Fitting a minibinder to a charged face of a bacterial HEAT repeat protein

A surface rich in arginine and lysine, interspersed with aromatic and aliphatic side chains, poses a double problem. A partner must cover the nonpolar patches while compensating any charged group that it takes away from water. The target here, a bacterial HEAT repeat domain-containing protein, presents such a surface to a 90-residue minibinder. All structures and binding effects described here come from prediction rather than measurement.

Target sequence, possibly one domain of the protein: MGPFRETWTKAEVEAVIARGDPAELLYVPLVVSLDPPGRVWAEQICLRLAGHPSPDVRGNALLGLGHLARIFRSLHRRRVQPAIEAGLQDRDPGVRGHASSAAEDVAWYLGWVLAGREHTRGRPVCPR

Starting binder: MTFPERLEAILRELLAQGLSHVEFLVRSDIHIRALIEEAKDRLSPDERNQTMAELYGLADAVVDEEFPGPLTAAEMVALNRLSRREEDGQ

A model of the two together, with the target as the first chain:
Amino acid sequence: MGPFRETWTKAEVEAVIARGDPAELLYVPLVVSLDPPGRVWAEQICLRLAGHPSPDVRGNALLGLGHLARIFRSLHRRRVQPAIEAGLQDRDPGVRGHASSAAEDVAWYLGWVLAGREHTRGRPVCPR
Amino acid sequence: MTFPERLEAILRELLAQGLSHVEFLVRSDIHIRALIEEAKDRLSPDERNQTMAELYGLADAVVDEEFPGPLTAAEMVALNRLSRREEDGQ
Repeated sequence: MGPFRETWTKAEVEAVIARGDPAELLYVPLVVSLDPPGRVWAEQICLRLAGHPSPDVRGNALLGLGHLARIFRSLHRRRVQPAIEAGLQDRDPGVRGHASSAAEDVAWYLGWVLAGREHTRGRPVCPR
Repeated sequence: MTFPERLEAILRELLAQGLSHVEFLVRSDIHIRALIEEAKDRLSPDERNQTMAELYGLADAVVDEEFPGPLTAAEMVALNRLSRREEDGQ
């Protein structure tokens, strides 16, 4: 998956972040959220990248937060909710799509109801 | 003692040490992961998920009370460095 092989270390993730190439960075949220060593570290990596100037990087960071909601059944709401809400209002339509996916995940797994999620007229029914 | 009660005692002890925001985040996560690992063979998937939610929720509440505000860029770098150090057995 990009600059990462079958396994990865926190040091490798930091090296990719330090190099700063968006073509590599966009893979960071995906790898840390699919096999997270713990919630705190993985969550902070995704939050750090959710503000990145590249829409591919920040969109994947938001998607990663949704993955962590599924895995840990918790996220730090004070920090995560504003990041997803900002993504729902992002100028980039791809970022808005990833933010919508993350919003659905936190609604489903954590029970959060976020501002800006209401997008279909009277439609959203989530199975339990 | 329940796992939430054990974590509360651990978090109280960590606060007594006067840890920085970053140190508290790293140390509390280590203890949460250790508690989940201790219980993994005894818990159903639903019980494990509920326990994770409870333990991280307790730590998040302490963070919100004791360390208001977002992490700075420098603190985020320090978080990653300290987490690597802990992973290397230090």

Initially, the binder's third helix lays Met52 and Tyr56 against target Phe72, while its Asp60 and Asp64 pair with target Arg39 and Arg78. The fourth helix runs past target Lys10, Glu14 and Trp41. Each design is made from, and compared with, the best one so far, called the template. Mutations always refer to the binder.

The first design combines Met76 to Trp, Leu79 to Asn and Arg84 to Trp, all in the fourth helix. Predicted binding is much weaker. Met76 only grazed target Arg48, whereas the tryptophan lies against Pro36, Pro37 and Phe72 in a shifted pose. Position 79 loses its packing on target Val40 and Gln44, position 84 leaves Lys10 and Ala11, and the salt bridge to Arg78 breaks. The new aromatic contacts apparently cannot repay these losses.

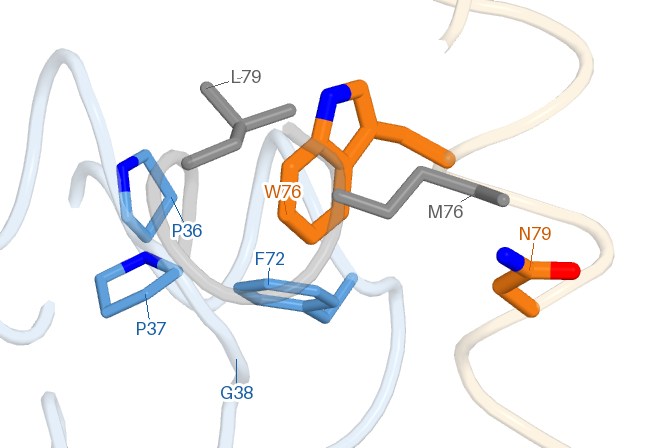
Met76 to Trp and Leu79 to Asn near target Pro36, Pro37 and Phe72, with old side chains gray, new ones orange and target residues blue. Dashes in these pictures mark polar contacts in a single prediction; a bond that most other predictions lack is treated as absent in the text.

Leu71 to Pro with Glu87 to Gln is predicted to impair binding severely. Leu71, in the loop before the fourth helix, lightly touched target Arg79, and Glu87 rested against Lys10. The model now finds no convincing placement for the binder. Proline may constrain the loop, and glutamine removes a charge complementary to the lysine, but their effects cannot be separated.

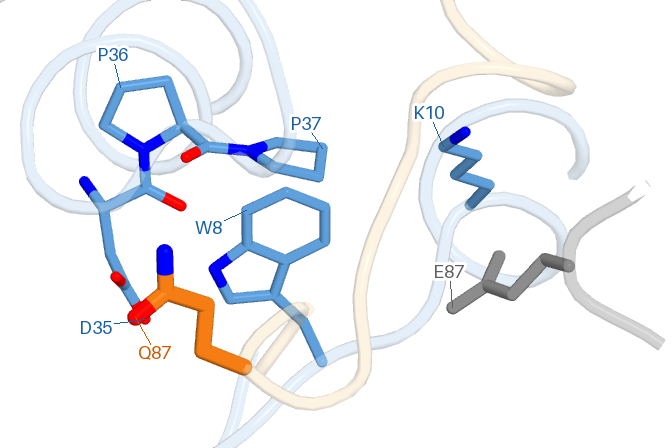
Glu87 to Gln, overlaid near target Trp8, Lys10 and Asp35.

Met76 to Gly, on its own, is predicted to improve binding. Like the methionine, glycine makes only glancing contact, now with target Gln44 as well as Arg48. The gains lie elsewhere: binder Arg33 hydrogen-bonds to the backbone of target Pro37, and binder Leu79 packs against Trp41. Removing the side chain plausibly lets the helix settle more closely. This design becomes the template.

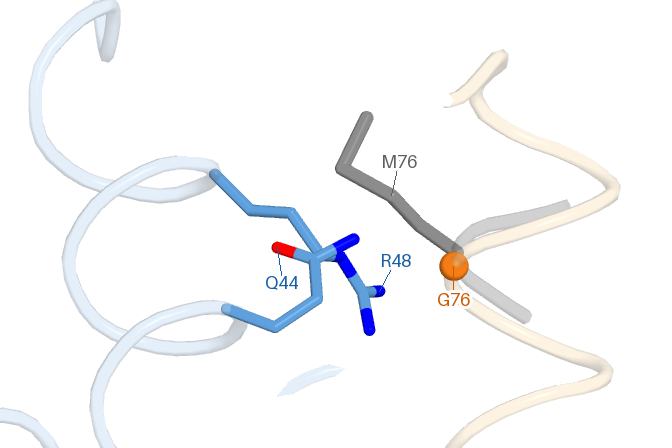
Met76 to Gly beside target Gln44 and Arg48.

With Leu25 to Lys, Asp64 to Lys and Asn80 to Glu, the binder is far less likely to bind, by the model. Asp64 had engaged target His76 and Arg78, Asn80 had hydrogen-bonded to Trp41, and Leu25 had brushed Val40 and Arg79. The binder now docks differently, with Lys25 at target His98, Lys64 paired with Glu104 and Asp105, and Glu80 unengaged. Repulsion probably contributes, since the original pose would put lysine beside Arg78 and glutamate beside Glu14.

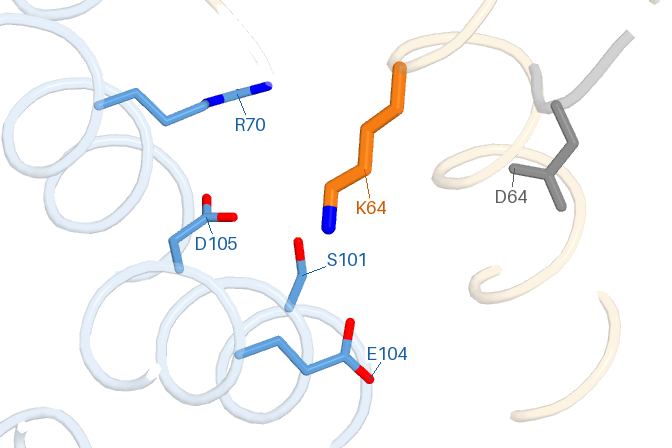
Asp64 to Lys, overlaid near target Glu104 and Asp105.

Pairing Asp29 to Met with Pro70 to Tyr makes predicted binding much weaker. Asp29, in the second helix, lay against target Val40, and the loop residue Pro70 just reached Arg78. No reliable pose remains. Methionine might seem a good neighbor for valine, but any benefit is hidden, perhaps by the loss of negative charge or of the proline's rigidity.

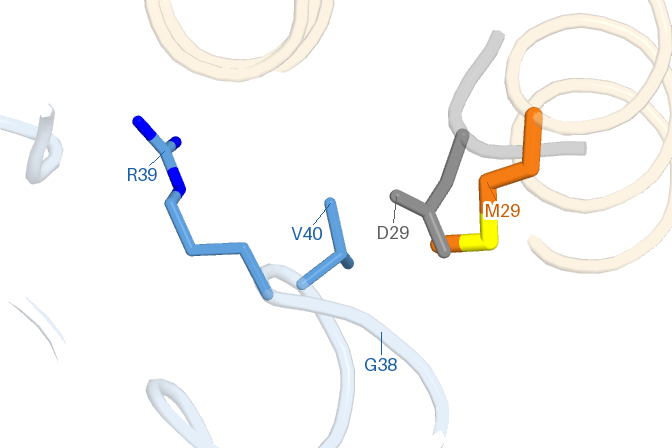
Asp29 to Met, overlaid near target Gly38, Arg39 and Val40.

Asp64 to Glu leaves predicted binding about the same. The longer acid keeps the hydrogen bond to target His76 and the salt bridge to Arg78. The fourth helix gains contacts with target Gln44 and Arg48, while hydrogen bonds from elsewhere in the binder to Arg78 and Arg79 disappear. Charge seems to matter more than length here, and the template retains aspartate.

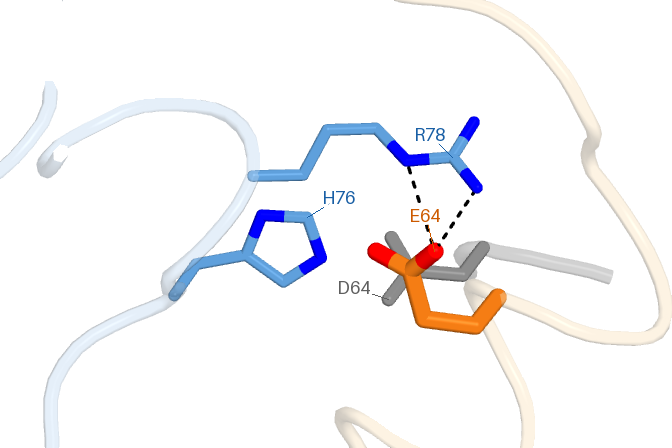
Asp64 to Glu beside target His76 and Arg78.

Leu71 to Glu together with Arg84 to Asn is predicted to impair binding greatly. In the template, Leu71 packs against target Arg79, while Arg84 covers Lys10 and Ala11 and pairs with Glu14. Neither replacement holds a contact, and the binder adopts another pose. An acid near arginine is thus no guarantee of a salt bridge, and the leucine may have supplied useful nonpolar contact.

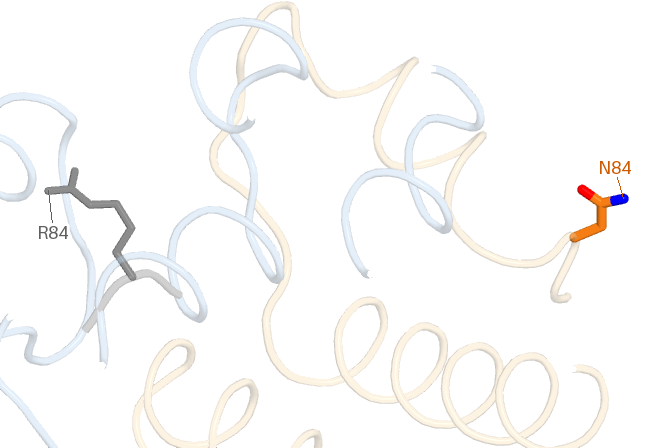
Arg84 to Asn in an overlay, with no target residue close enough to draw.

The single mutation Arg33 to Leu leaves the binder much less likely to bind, by the model. From the second helix, the arginine hydrogen-bonded to the backbone of target Pro37 and packed on Gly38. With leucine, the docking becomes uncertain. An exposed loop backbone offers carbonyl oxygens, which a long hydrogen-bond donor can satisfy and a hydrocarbon cannot, so this loss is a plausible cause.

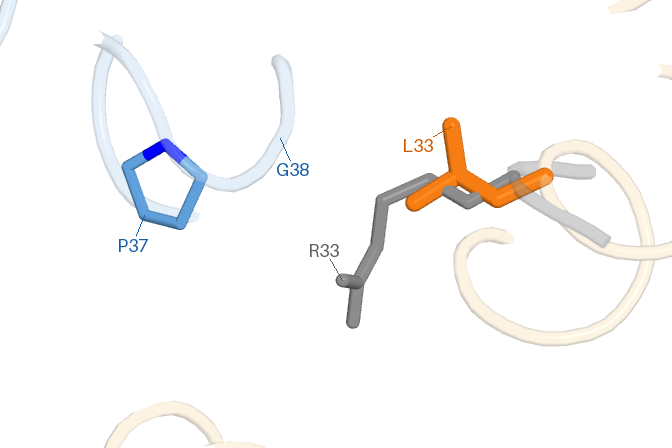
Arg33 to Leu, overlaid near target Pro37 and Gly38.

For Arg33 to Pro, Tyr56 to Val and Asn80 to Glu together, predicted binding is far weaker. The original residues contacted target Pro37 and Gly38, Arg39 and Phe72, and Glu14 and Trp41, respectively, and no dependable pose survives their replacement. Each mutation is suspect: proline lacks the donor and can distort a helix, valine lacks the ring's reach, and glutamate would face another acid.

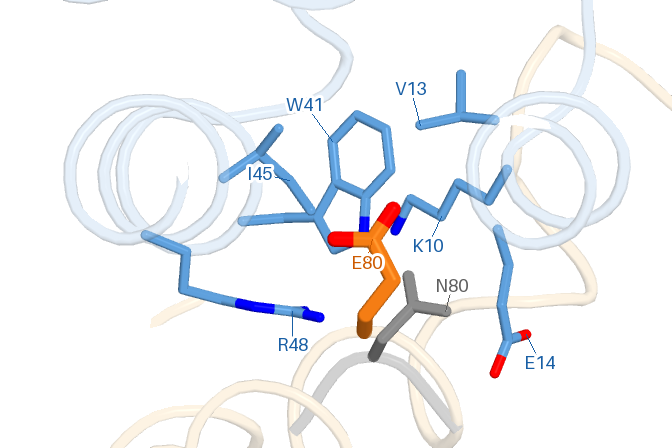
Asn80 to Glu, overlaid near target Lys10, Glu14 and Trp41.

Ala73 to Glu with Asn80 to Thr is predicted to improve binding. Position 73 makes no persistent contact before or after. Asn80 packed on target Glu14 and hydrogen-bonded to Trp41, whereas threonine hydrogen-bonds to both and packs against them and Lys10. Its hydroxyl and methyl groups seem suited to this mixed niche, although the mutations are not tested apart. Binder Arg84 loses its salt bridge to Glu14, and Gly69 its backbone bond to Arg78. Both mutations enter the template.

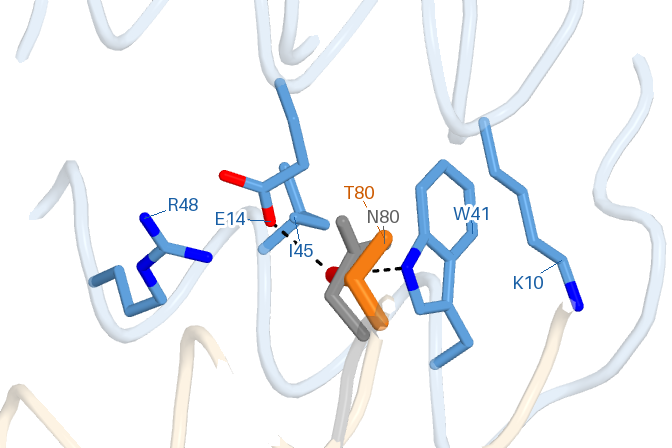
Asn80 to Thr among target Lys10, Glu14 and Trp41.

Combining Asn49 to Arg with Arg84 to Glu produces no clear change in predicted binding. Position 49, in the third helix, still packs against target Arg73 but now brings a like charge close to it. Glu84 preserves the packing on Lys10 and Ala11 and adds hydrogen bonds to their backbone. A penalty and a gain may be cancelling, and neither mutation is adopted.

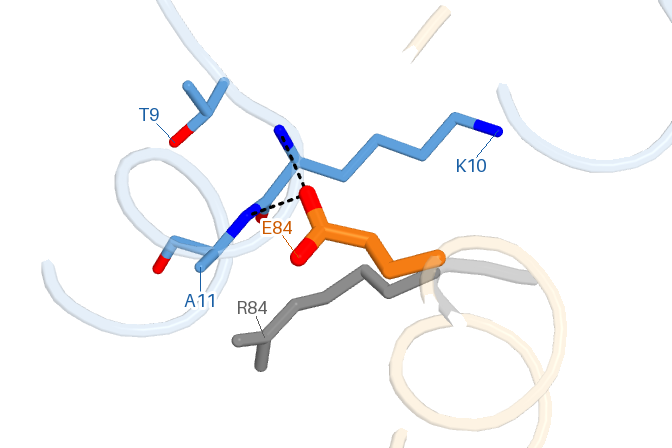
Arg84 to Glu beside target Thr9, Lys10 and Ala11.

After Gly89 to Ala, predicted binding is essentially unchanged. Neither residue at this position near the binder's C terminus maintains contact with the target, so the extra methyl has little to act on. The template stands.

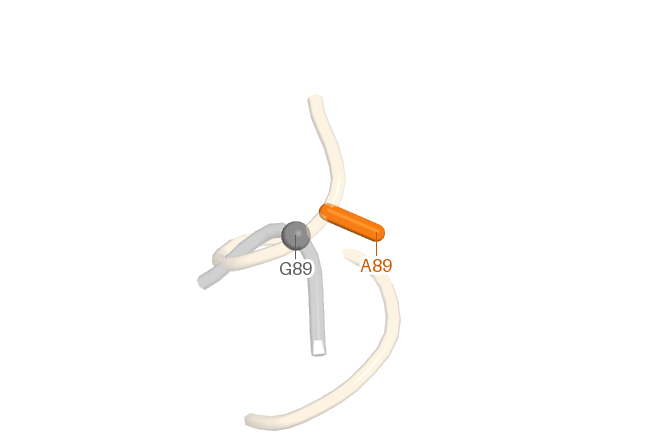
Gly89 to Ala, with no target residue close enough to draw.

With Gln50 to Arg, Gly69 to Glu and Arg84 to Glu, predicted binding is stronger. Position 50 stays clear of the target. Glu69 merely grazes target Arg79, giving up the glycine's backbone hydrogen bond, but binder Pro68 now makes such a bond and Pro70 packs alongside. Binder His21 and Phe67 lose hydrogen bonds, while Val63 gains contact with target His76. Glu84 again bonds to the backbone of Lys10, at the start of a target helix, where free amide groups generally welcome a carboxylate. The credit cannot be divided, and all three mutations are carried forward.

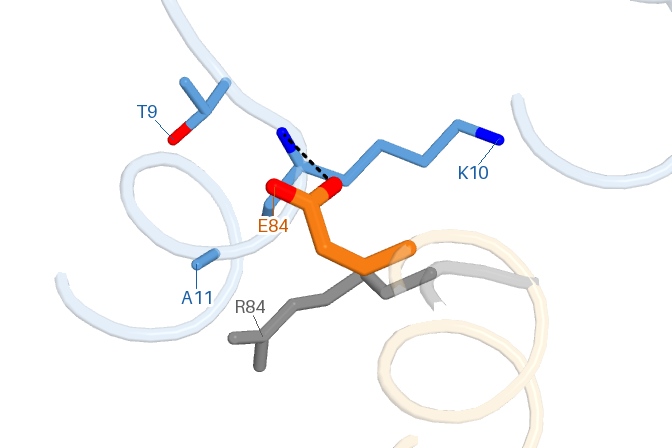
Arg84 to Glu near target Thr9, Lys10 and Ala11.

Asn49 to His, Asp64 to Lys and Leu79 to Lys are together predicted to impair binding sharply. The binder relocates, and position 49 trades target Arg73 for Glu104, Trp108 and Tyr109. Neither lysine finds a lasting partner, whereas Asp64 had held His76 and Arg78, and Leu79 had packed on Gln44. Added positive charge again appears poorly suited to the original site.

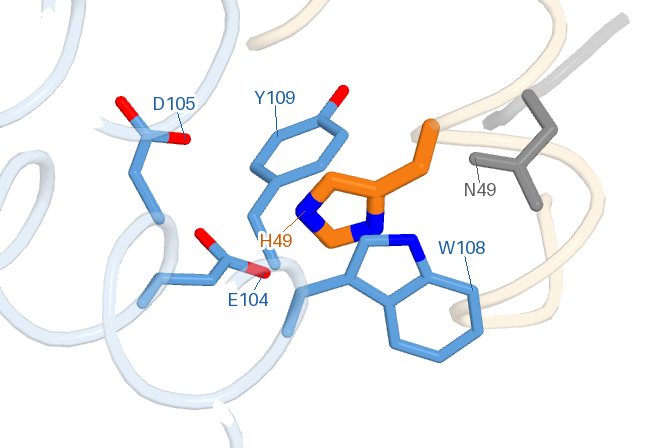
Asn49 to His, overlaid near target Glu104, Trp108 and Tyr109.

A design carrying Leu25 to Met and Leu71 to Gly is far less likely to bind, by the model. The leucines packed against target Val40 and Gln44, respectively. In the new pose, Met25 meets Leu34 and Gly71 has no stable contact. Methionine is a fairly conservative replacement, so suspicion falls on the lost loop side chain, without proof.

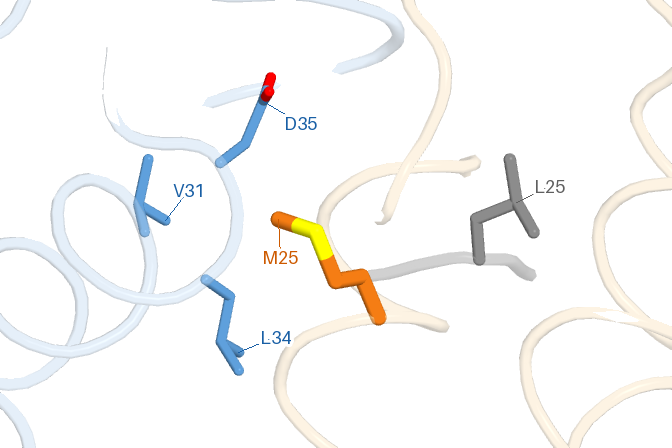
Leu25 to Met, overlaid near target Val31, Leu34 and Asp35.

Asp29 to Glu, Thr80 to Ser and Glu84 to Arg leave predicted binding roughly level. Glu29 keeps the contact with target Val40 and adds hydrogen bonds to the backbone of Arg39 and Val40. Ser80 retains the hydrogen bonds to Glu14 and Trp41 but no longer packs on Lys10 or Trp41, and Arg84 lets go of Lys10 and Ala11. Gains along the second helix may offset losses along the fourth. The template is kept.

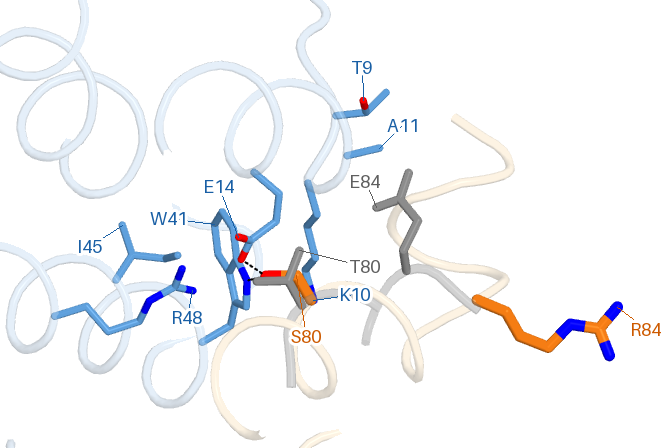
Thr80 to Ser and Glu84 to Arg near target Lys10, Ala11, Glu14 and Trp41.

Predicted binding is much weaker with Pro70 to Gln, Leu71 to Ser and Val77 to Arg. The original side chains packed against target Arg79, Gln44 and Glu14, respectively. The binder moves, and none of their polar replacements stays in contact, even though arginine could in principle pair with Glu14. The hydrocarbon portions of polar target residues appear to be useful packing surfaces.

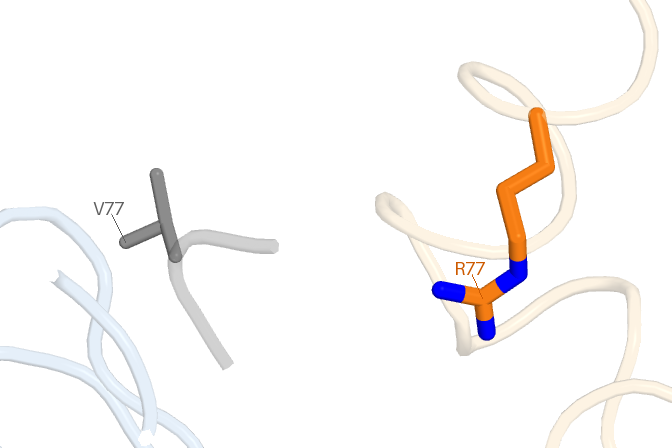
Val77 to Arg in an overlay, with no target residue close enough to draw.

The best design overall carries Gln50 to Arg, Gly69 to Glu, Ala73 to Glu, Met76 to Gly, Asn80 to Thr and Arg84 to Glu. Its predicted binding is much stronger than the starting binder's, and its interface is modelled with confidence. In this complex, binder Glu73 forms a salt bridge with target Arg48, a contact not evident when it was introduced, and the Gly76 backbone hydrogen-bonds to the same arginine.

Best binder: MTFPERLEAILRELLAQGLSHVEFLVRSDIHIRALIEEAKDRLSPDERNRTMAELYGLADAVVDEEFPEPLTEAEGVALTRLSEREEDGQ

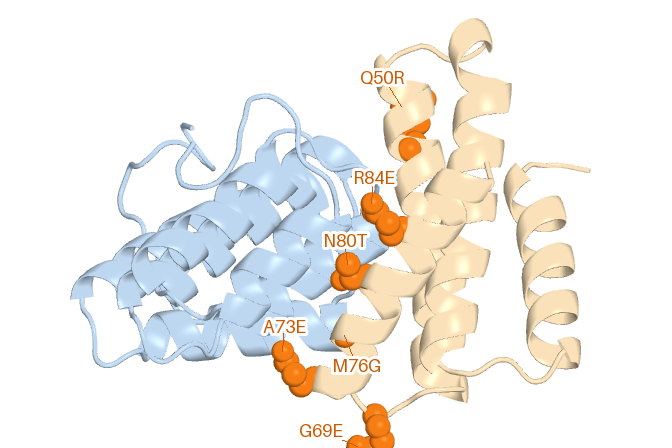
The final complex, with the target pale blue, the binder pale orange and side chains that differ from the start as orange spheres.

The predictions favor a binder that meets this target's basic residues with acids: position 60 against Arg39, aspartate or glutamate at 64 against His76 and Arg78, and glutamates at 73 and 87 against Arg48 and Lys10. Glutamate at 84 suits the backbone of Lys10, although arginine can be tolerated. Between these charges, the favored binder packs Met52 on target Phe72, Tyr56 on Arg39, Leu25 and an acidic residue 29 on Val40, Pro70 on Arg79, and Leu71 and Leu79 on Gln44. It has glycine at 76 and a small hydroxyl side chain at 80, preferably threonine, to bridge target Glu14 and Trp41.

The predictions also favor keeping binder Arg33, whose replacement alone is very costly even though it is not among the final model's steady contacts. They argue against lysine at 64, glutamate at 80, bulk at 76, polar residues at 79 and the loss of Pro70 or Leu71, with the caution that these warnings rest mainly on mutations made in combination.